Q: A tryptophan sits among the methionines and leucines of this site on the target, a STAS/SEC14 domain-containing protein from Phyllobacteriaceae. The binder is an 89-residue minibinder.

The target sequence is: MLEIRQESDTLFAIDFDGKITAAEMERELDKLIALTADVKNGRLIYHVGQFELPELGAMMVEMRKLPQLFSLLRRFDRAAVLADAPWLRAMAEWEGVLIPGFEIKSFARKDEKQAREWLAAR

The starting binder is: GPSLSLKEFEEIFSPPKDLKEKIRALSVALVEMGFIDRYLVKKLERIKKSGDPEKEKKVKEAEEYIKNLNEEIKNTAEALIKTIKEFLN

Modelled complex:
């Protein structure tokens, strides 16, 4: 399951839990692109629950949309990633290195309060 | 051969904005697929080591997924190289 929600004018939540289908990926990523068209100084919070292998088609949808997703990231300052698996946290760290001007920080899932405080801090 | 970080490449060559975004997107795609591939290979090794015959179908499904993922990694790496070569030409 992939679900994207707007929590405030600048805060968007992204929930990853279990298997993600190609239709789900396309729908939710298009929703993210539409919802963030006019955002300034945006913040993202990723809740990474149970990891299951996505449909390969879902991954291909994401890869095809990455240029649009990178364009929208200029509207965002920070992302907090709530995940417990070390390899998922390492993946987020490496992605953060590739995106200048955008800060990614990972947190254990129990540390959501600290993650939200970090997101709210400048 | 010598390595050149993405940041160093962008500082030295100052590529156009749309080309920078394409190179970054392809690079992130490779990072994501690489981490998933490594996770799958490790998980598959553990399942095979257990010797559980009830897992045979899942092993074959995972092997097919890895094969397709490796092909996409190759295609994405080739696209990244092509994109860089076209800019430098």
């Amino acid at each position: 399951m992939l679900e994207i929600r707007q929590e405030s004018d600048t805060l968007f939540a992204i929930d990853f839990d279990g298997k993600i289908t190609a239709a789900e990926m396309e729908r939710e990523l298009d929703k993210l692109i539409a919802l963030t068209a006019d955002v300034k100084n945006g913040r993202l919070i990723y809740h990474v629950g149970q990891f299951e292998l996505p449909e390969l088609g879902a991954m291909m949808v994401e890869m095809r949309k990455l240029p649009q997703l990178f364009s929208l990231l200029r509207r965002f300052d920070r992302a907090a990633v709530l995940a417990d698996a070390p390899w998922l946290r390492a993946m987020a760290e490496w992605e953060g290195v590739l995106i200048p001007g955008f800060e990614i920080k990972s947190f254990a899932r129990k540390d959501e309060k600290q993650a939200r405080e970090w997101l709210a801090a400048r | 051969g010598p390595s050149l970080s993405l940041k160093e490449f962008e500082e030295i060559f100052s590529p156009p904005k749309d080309l920078k975004e394409k190179i970054r997107a392809l690079s992130v795609a490779l990072v994501e697929m690489g981490f998933i591939d490594r996770y799958l290979v490790k998980k598959l090794e553990r399942i095979k080591k257990s010797g559980d015959p009830e897992k045979e179908k899942k092993v074959k499904e995972a092997e097919e997924y890895i094969k397709n993922l490796n092909e996409e990694i190759k295609n994405t790496a080739e696209a990244l190289i092509k994109t860089i070569k076209e800019f430098l030409n």

How do the two meet?

A: That tryptophan is the target's Trp87, and the binder's second helix lies against it through Phe35, Ile36 and Tyr39. The third helix reaches the target's Leu53, Leu56 and Met60. All structures and outcomes here are model predictions, so experiments might show something different.

Q: Could Y39S boost the binder's predicted hold on the target?

A: No, it likely reduces binding. Tyr39, in the binder's second helix, rests against the target's Phe51 and Trp87. Serine keeps a hydroxyl but gives up the ring, which probably suits those aromatic neighbours. The mutant cannot be placed on the target with confidence, so its contacts are unknown. The starting design remains the current lead.

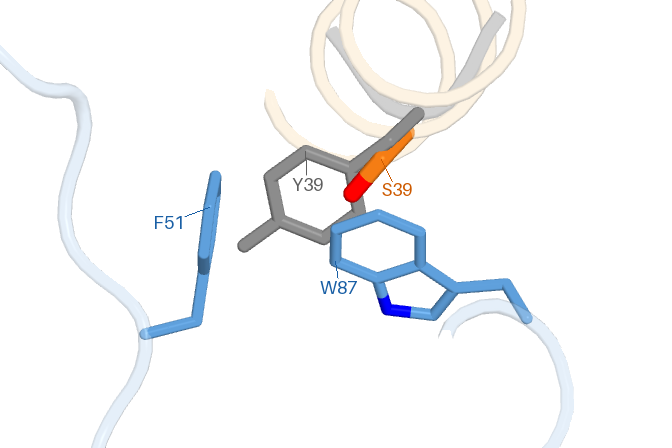
Y39S is shown beside the target's Phe51 and Trp87, with the old side chain gray, the new one orange and target residues blue. Each close-up shows one of several predicted models, with close polar atoms joined by dashes; only those that persist from model to model count as bonds in the text.

Q: Should I expect E32R to boost binding?

A: No, expect no change. The binder's Glu32, in the second helix, lies near the like charges of the target's Glu62 and Glu95. Arginine forms salt bridges with both and keeps the packing against the target's Met91 and Glu95. The contacts do not explain why this brings no gain, and Glu32 stays.

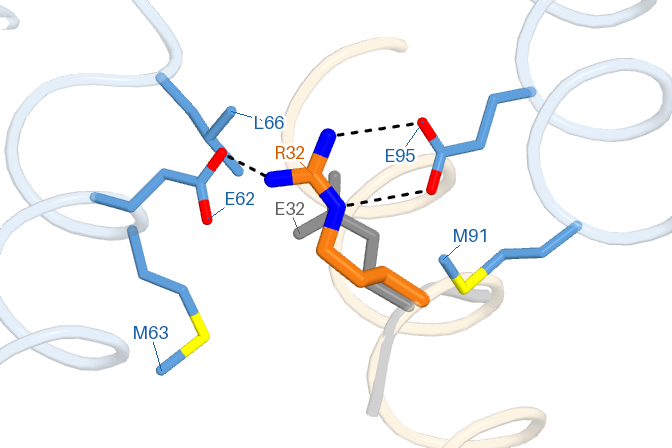
E32R is shown with the target's Glu62, Met91 and Glu95.

Q: If we make L6E, do we lose predicted affinity?

A: No, modelled affinity is kept. Leu6, in the binder's first helix, touches the target's Leu98, while glutamate finds no lasting partner. That hydrophobic contact seems to contribute little. The substitution is not carried forward.

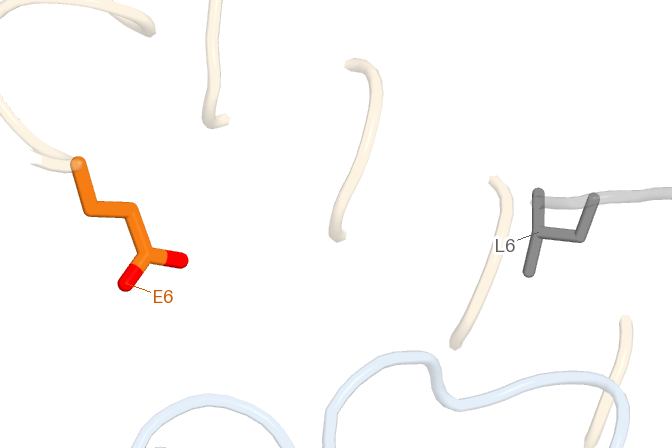
L6E is shown with the old binder laid onto the new pose and no target residue close enough to draw.

Q: Is the K17D mutant predicted to bind more strongly than the current lead?

A: No, it is predicted to be equivalent. Lys17, in a binder loop, sits near the target's positive Arg74. Aspartate removes that pairing of like charges but makes no stable contact of its own. Any repulsion may have been mild, and the lead keeps Lys17.

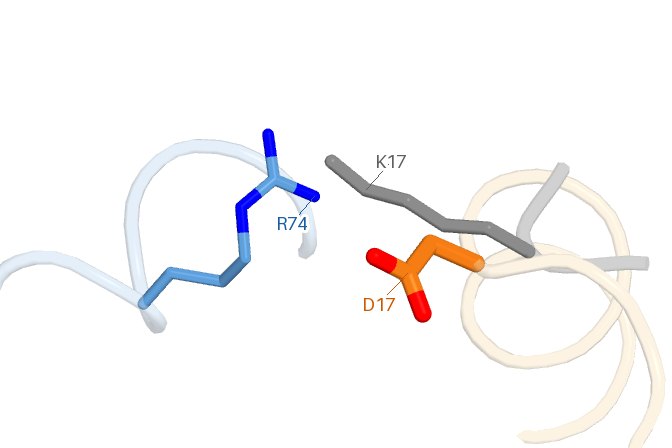
K17D is shown with the target's Arg74.

Q: Could A25V and V28F together boost predicted binding?

A: Yes, they likely boost it by a large margin. Both lie in the binder's second helix. Val25 keeps alanine's contacts with the target's Leu66 and Pro67 and adds Phe70. Phe28 still meets the target's Phe70 and Glu95, but reaches Leu66 in place of Leu98. Elsewhere, the binder's Arg24 leaves the target's Phe70, and its Glu32 leaves the target's Met91. The larger side chains plausibly fill this hydrophobic patch better, though neither can take sole credit. This mutant becomes the current lead.

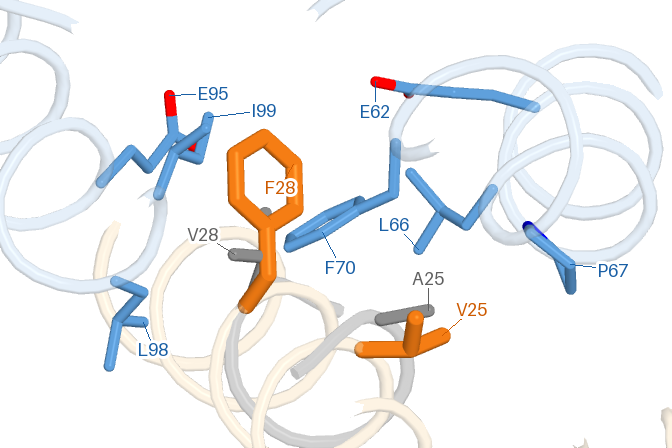
A25V and V28F are shown with the target's Leu66, Pro67, Phe70, Glu95 and Leu98.

Q: Should I expect L69V to boost binding?

A: No, expect it to stay level. Leu69, in the binder's third helix, leans on the target's Met59, which the shorter valine only grazes. Meanwhile the binder's Ile36 and Tyr39 gain contacts with the target's Trp87 and Leu53 respectively, perhaps offsetting the loss. Leu69 stays.

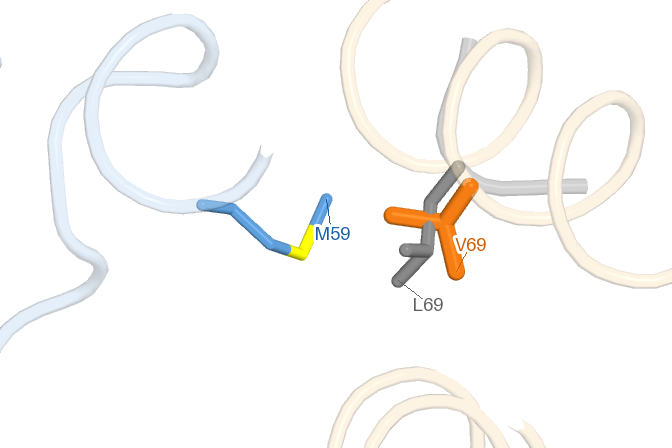
L69V is shown with the target's Met59.

Q: If we make I12Q and F28A, do we lose predicted affinity?

A: Yes, computed affinity falls. Ile12, in the binder's first helix, lies against the target's Arg64, whereas glutamine holds no steady contact. At binder position 28, alanine keeps the target's Phe70 but loses Leu66 and Glu95. The binder's Val31 and Glu32 gain some packing, while its Arg24 comes near the like charge of the target's Arg74. Removing the ring is a plausible cause, but the two substitutions are not separated. Neither is kept.

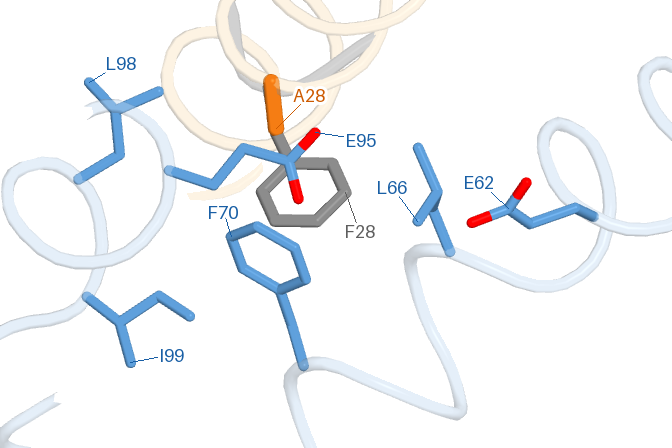
F28A is shown with the target's Leu66, Phe70 and Glu95.

Q: Is the E72L mutant predicted to be a stronger binder than the current lead?

A: Yes, it is modelled as stronger. Position 72, in the binder's third helix, meets the target's Met60 both before and after. Leucine probably offers that nonpolar methionine a better partner than a carboxylate, which prefers water. The binder's Met33 also picks up the target's Met63. Leu72 joins the current lead.

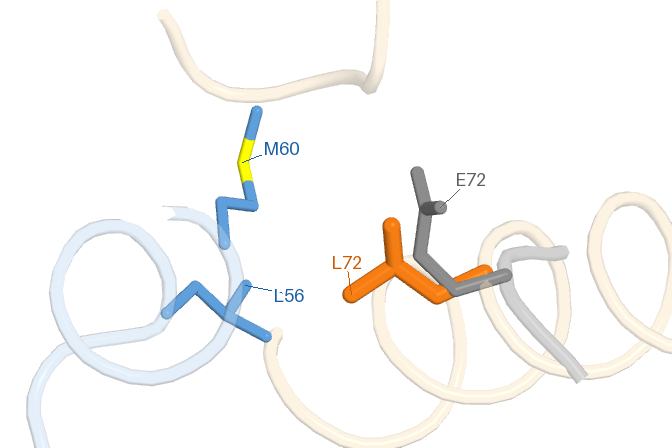
E72L is shown with the target's Leu56 and Met60.

Q: Could N68F boost predicted binding?

A: No, binding likely stays level. Asn68, in the binder's third helix, touches the target's Leu56, and phenylalanine extends to Met60 as well. However, the binder's Leu4, Ile12 and Met33 lose the target's Met60, Arg64 and Met59 respectively. The ring may simply trade one set of contacts for another, and Asn68 stays.

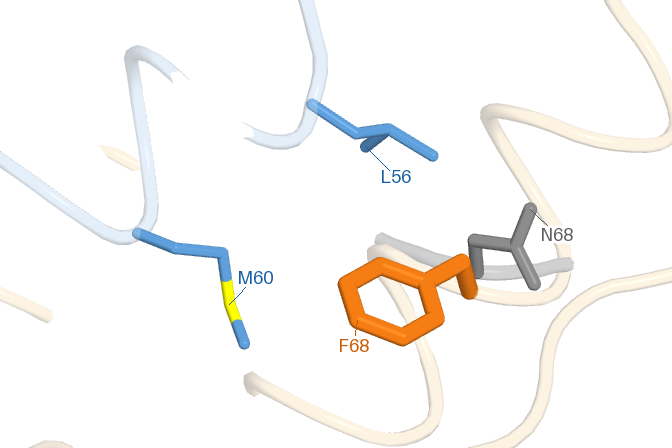
N68F is shown with the target's Leu56 and Met60.

Q: Should I expect P16I with V25A to boost binding?

A: Yes, a boost is likely. Pro16, in a binder loop, has no regular partner, while isoleucine settles onto the target's Pro67. Returning binder position 25 to alanine gives up the target's Leu66 and Pro67 but keeps Phe70. The binder's Ile12 and Phe13 now reach that same proline, and its Pro2 meets the target's Met60, although its Met33 loses the target's Met63. The smaller alanine may make room for the loop and first helix, but the effects are not isolated. Both substitutions enter the current lead.

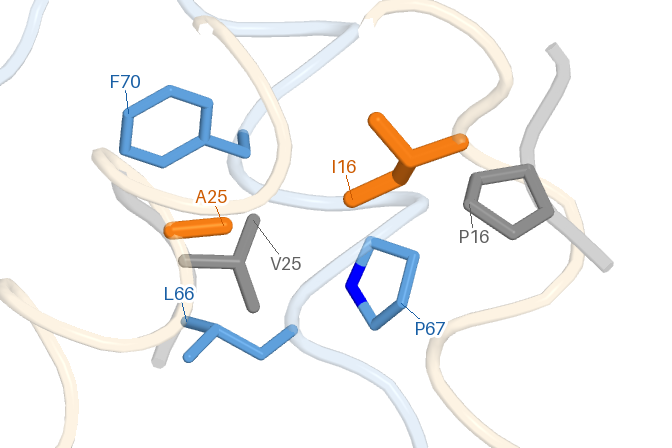
P16I and V25A are shown with the target's Leu66, Pro67 and Phe70.

Q: If we make F13I and E21D, do we lose predicted affinity?

A: No, affinity is expected to hold. Phe13, in the binder's first helix, covers the target's Leu66 and Pro67, which isoleucine hardly reaches. In the second helix, Asp21 keeps glutamate's salt bridge to the target's Arg74 and adds contact with Phe70. Elsewhere the binder's Phe9 and Pro15 gain contacts while its Ile12 and Phe28 lose some, so the changes may cancel. The lead is unchanged.

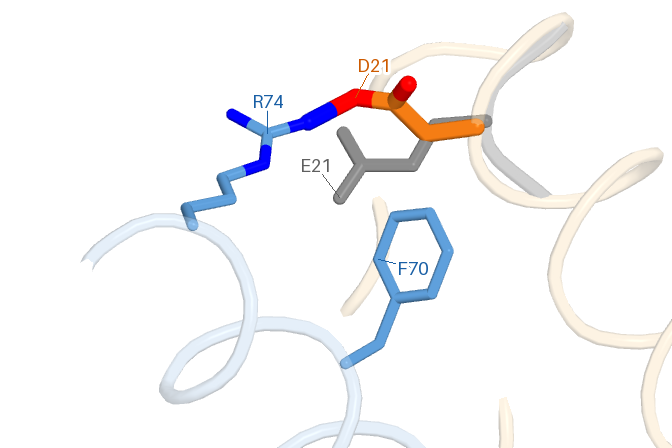
E21D is shown with the target's Phe70 and Arg74.

Q: Is the mutant with I16V and L69Q predicted to bind more strongly than the current lead?

A: No, the two are computed to be about equal. In the binder's loop, Val16 still touches the target's Pro67, and in the third helix, Gln69 still touches the target's Met59. The binder's Pro2 slips off the target's Met60. Both substituted positions appear to allow some variety, but neither change is kept.

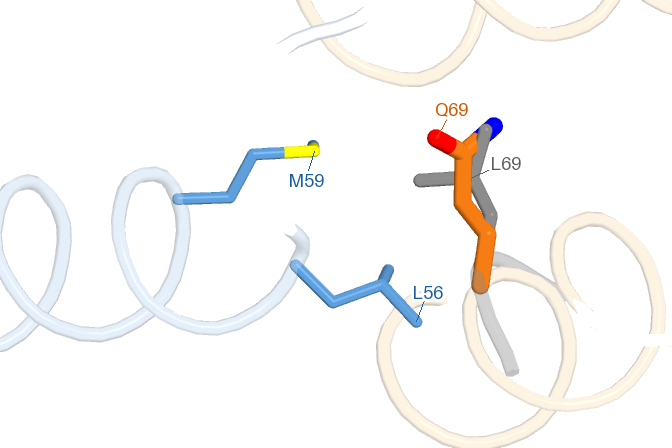
L69Q is shown with the target's Leu56 and Met59.

Q: Could S3V boost predicted binding?

A: Yes, it likely does. Ser3, in the binder's opening loop, only brushes the target's Met60, whereas valine sits against both Leu56 and Met60. A small hydrophobic side chain probably suits that greasy surface better than a hydroxyl. The binder's Leu4 and Phe9 also gain the target's Arg64 and Met63 respectively, while its Pro2 and Met33 lose the target's Met60 and Met59. Val3 joins the current lead.

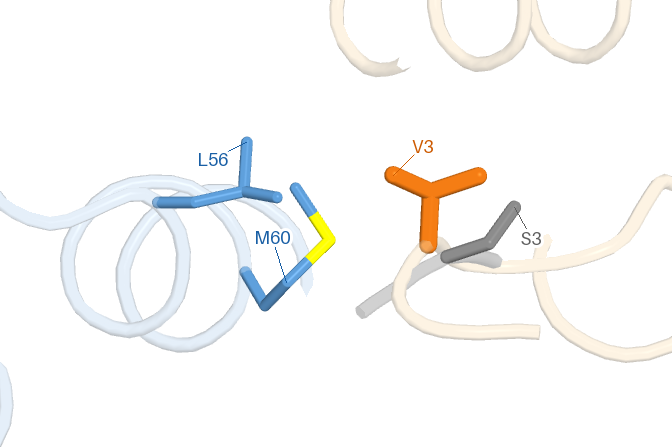
S3V is shown with the target's Leu56 and Met60.

Q: Should I expect F13W to boost binding?

A: No, expect a decline. In the binder's first helix, tryptophan meets the target's Leu66 and Pro67, just as phenylalanine does. The target's Met63 loses the binder's Leu4 and gains the binder's Met33, while the binder's Pro2 reaches the target's Leu56. The bulkier ring may unsettle nearby packing, though the contacts give no clear cause. Phe13 stays.

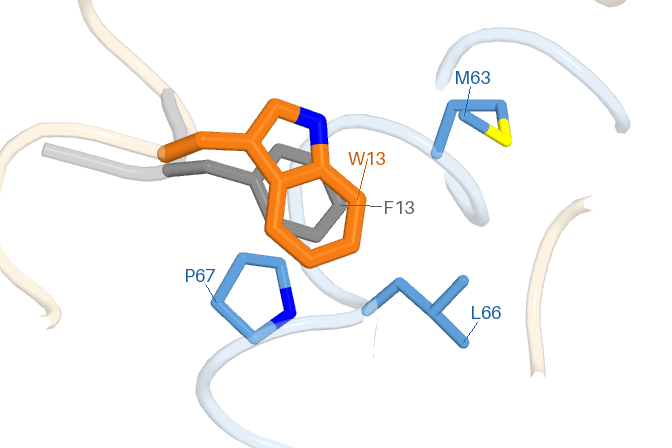
F13W is shown with the target's Met63, Leu66 and Pro67.

Q: If we make F13L and E21D, do we lose predicted affinity?

A: No, modelled affinity is kept. The binder's Leu13 holds the target's Pro67 but lets go of Leu66. In this lead the binder's Glu21 rests on the target's Phe70, and aspartate exchanges that for a salt bridge with Arg74. The binder's Met33 gains the target's Met63, and its Arg24 loses the target's Phe70. These exchanges seem to balance, and neither substitution is carried forward.

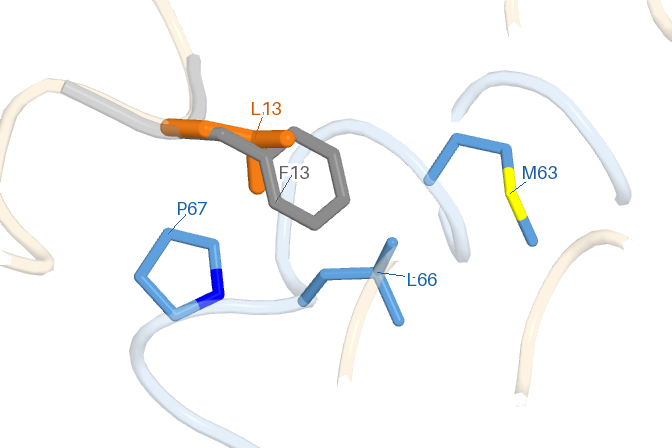
F13L is shown with the target's Met63, Leu66 and Pro67.

Q: Is the E32D mutant predicted to be a stronger binder than the current lead?

A: No, it is predicted to be weaker. Either acid at this second-helix position lies near the target's Glu62 and Glu95, but aspartate also presses against Glu95. Its shorter side chain may have less freedom to turn its charge away. Since arginine brings no predicted gain in the starting design, charge alone is unlikely to be the whole story. Glu32 stays.

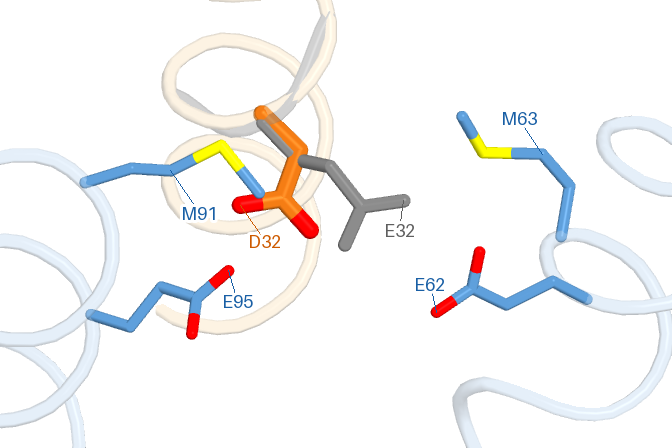
E32D is shown with the target's Glu62, Met63, Met91 and Glu95.

Q: Which design ranks best overall?

A: It is the one carrying S3V, P16I, V28F and E72L, with position 25 back at alanine. It is predicted to bind far better than the start, and its interface is modelled with confidence.

Its sequence is: GPVLSLKEFEEIFSPIKDLKEKIRALSFALVEMGFIDRYLVKKLERIKKSGDPEKEKKVKEAEEYIKNLNELIKNTAEALIKTIKEFLN

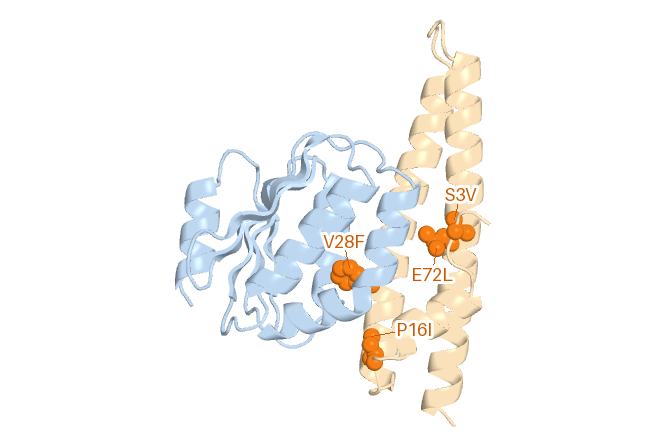
The whole final complex is shown with the target pale blue, the binder pale orange and the side chains that differ from the start as orange spheres.

Q: What does this target want from a binder?

A: The predictions favor broad hydrophobic coverage. Around the target's Trp87, they place the binder's aromatic Phe35 and Tyr39, with Tyr65 against the target's Leu53, Leu56 and Met59 and hydrogen-bonded to the backbone of its Pro54. Of these binder residues only Tyr39 is varied, and serine there fares worse.

At the target's Leu66, Pro67 and Phe70, they favor an aromatic ring at binder position 28 and a branched hydrophobic residue at 16, with alanine sufficient at 25, although that evidence comes from paired substitutions. The clearest single gains come at the target's Leu56 and Met60, from nonpolar side chains at binder positions 3 and 72.

The predictions argue against tryptophan at binder position 13, aspartate at 32, and alanine at 28 combined with glutamine at 12. Reversing the binder's charges at 17 or 32 brings no predicted benefit, nor does a ring at 68, so the favored changes are nonpolar side chains sized to fit the target's hydrophobic patches.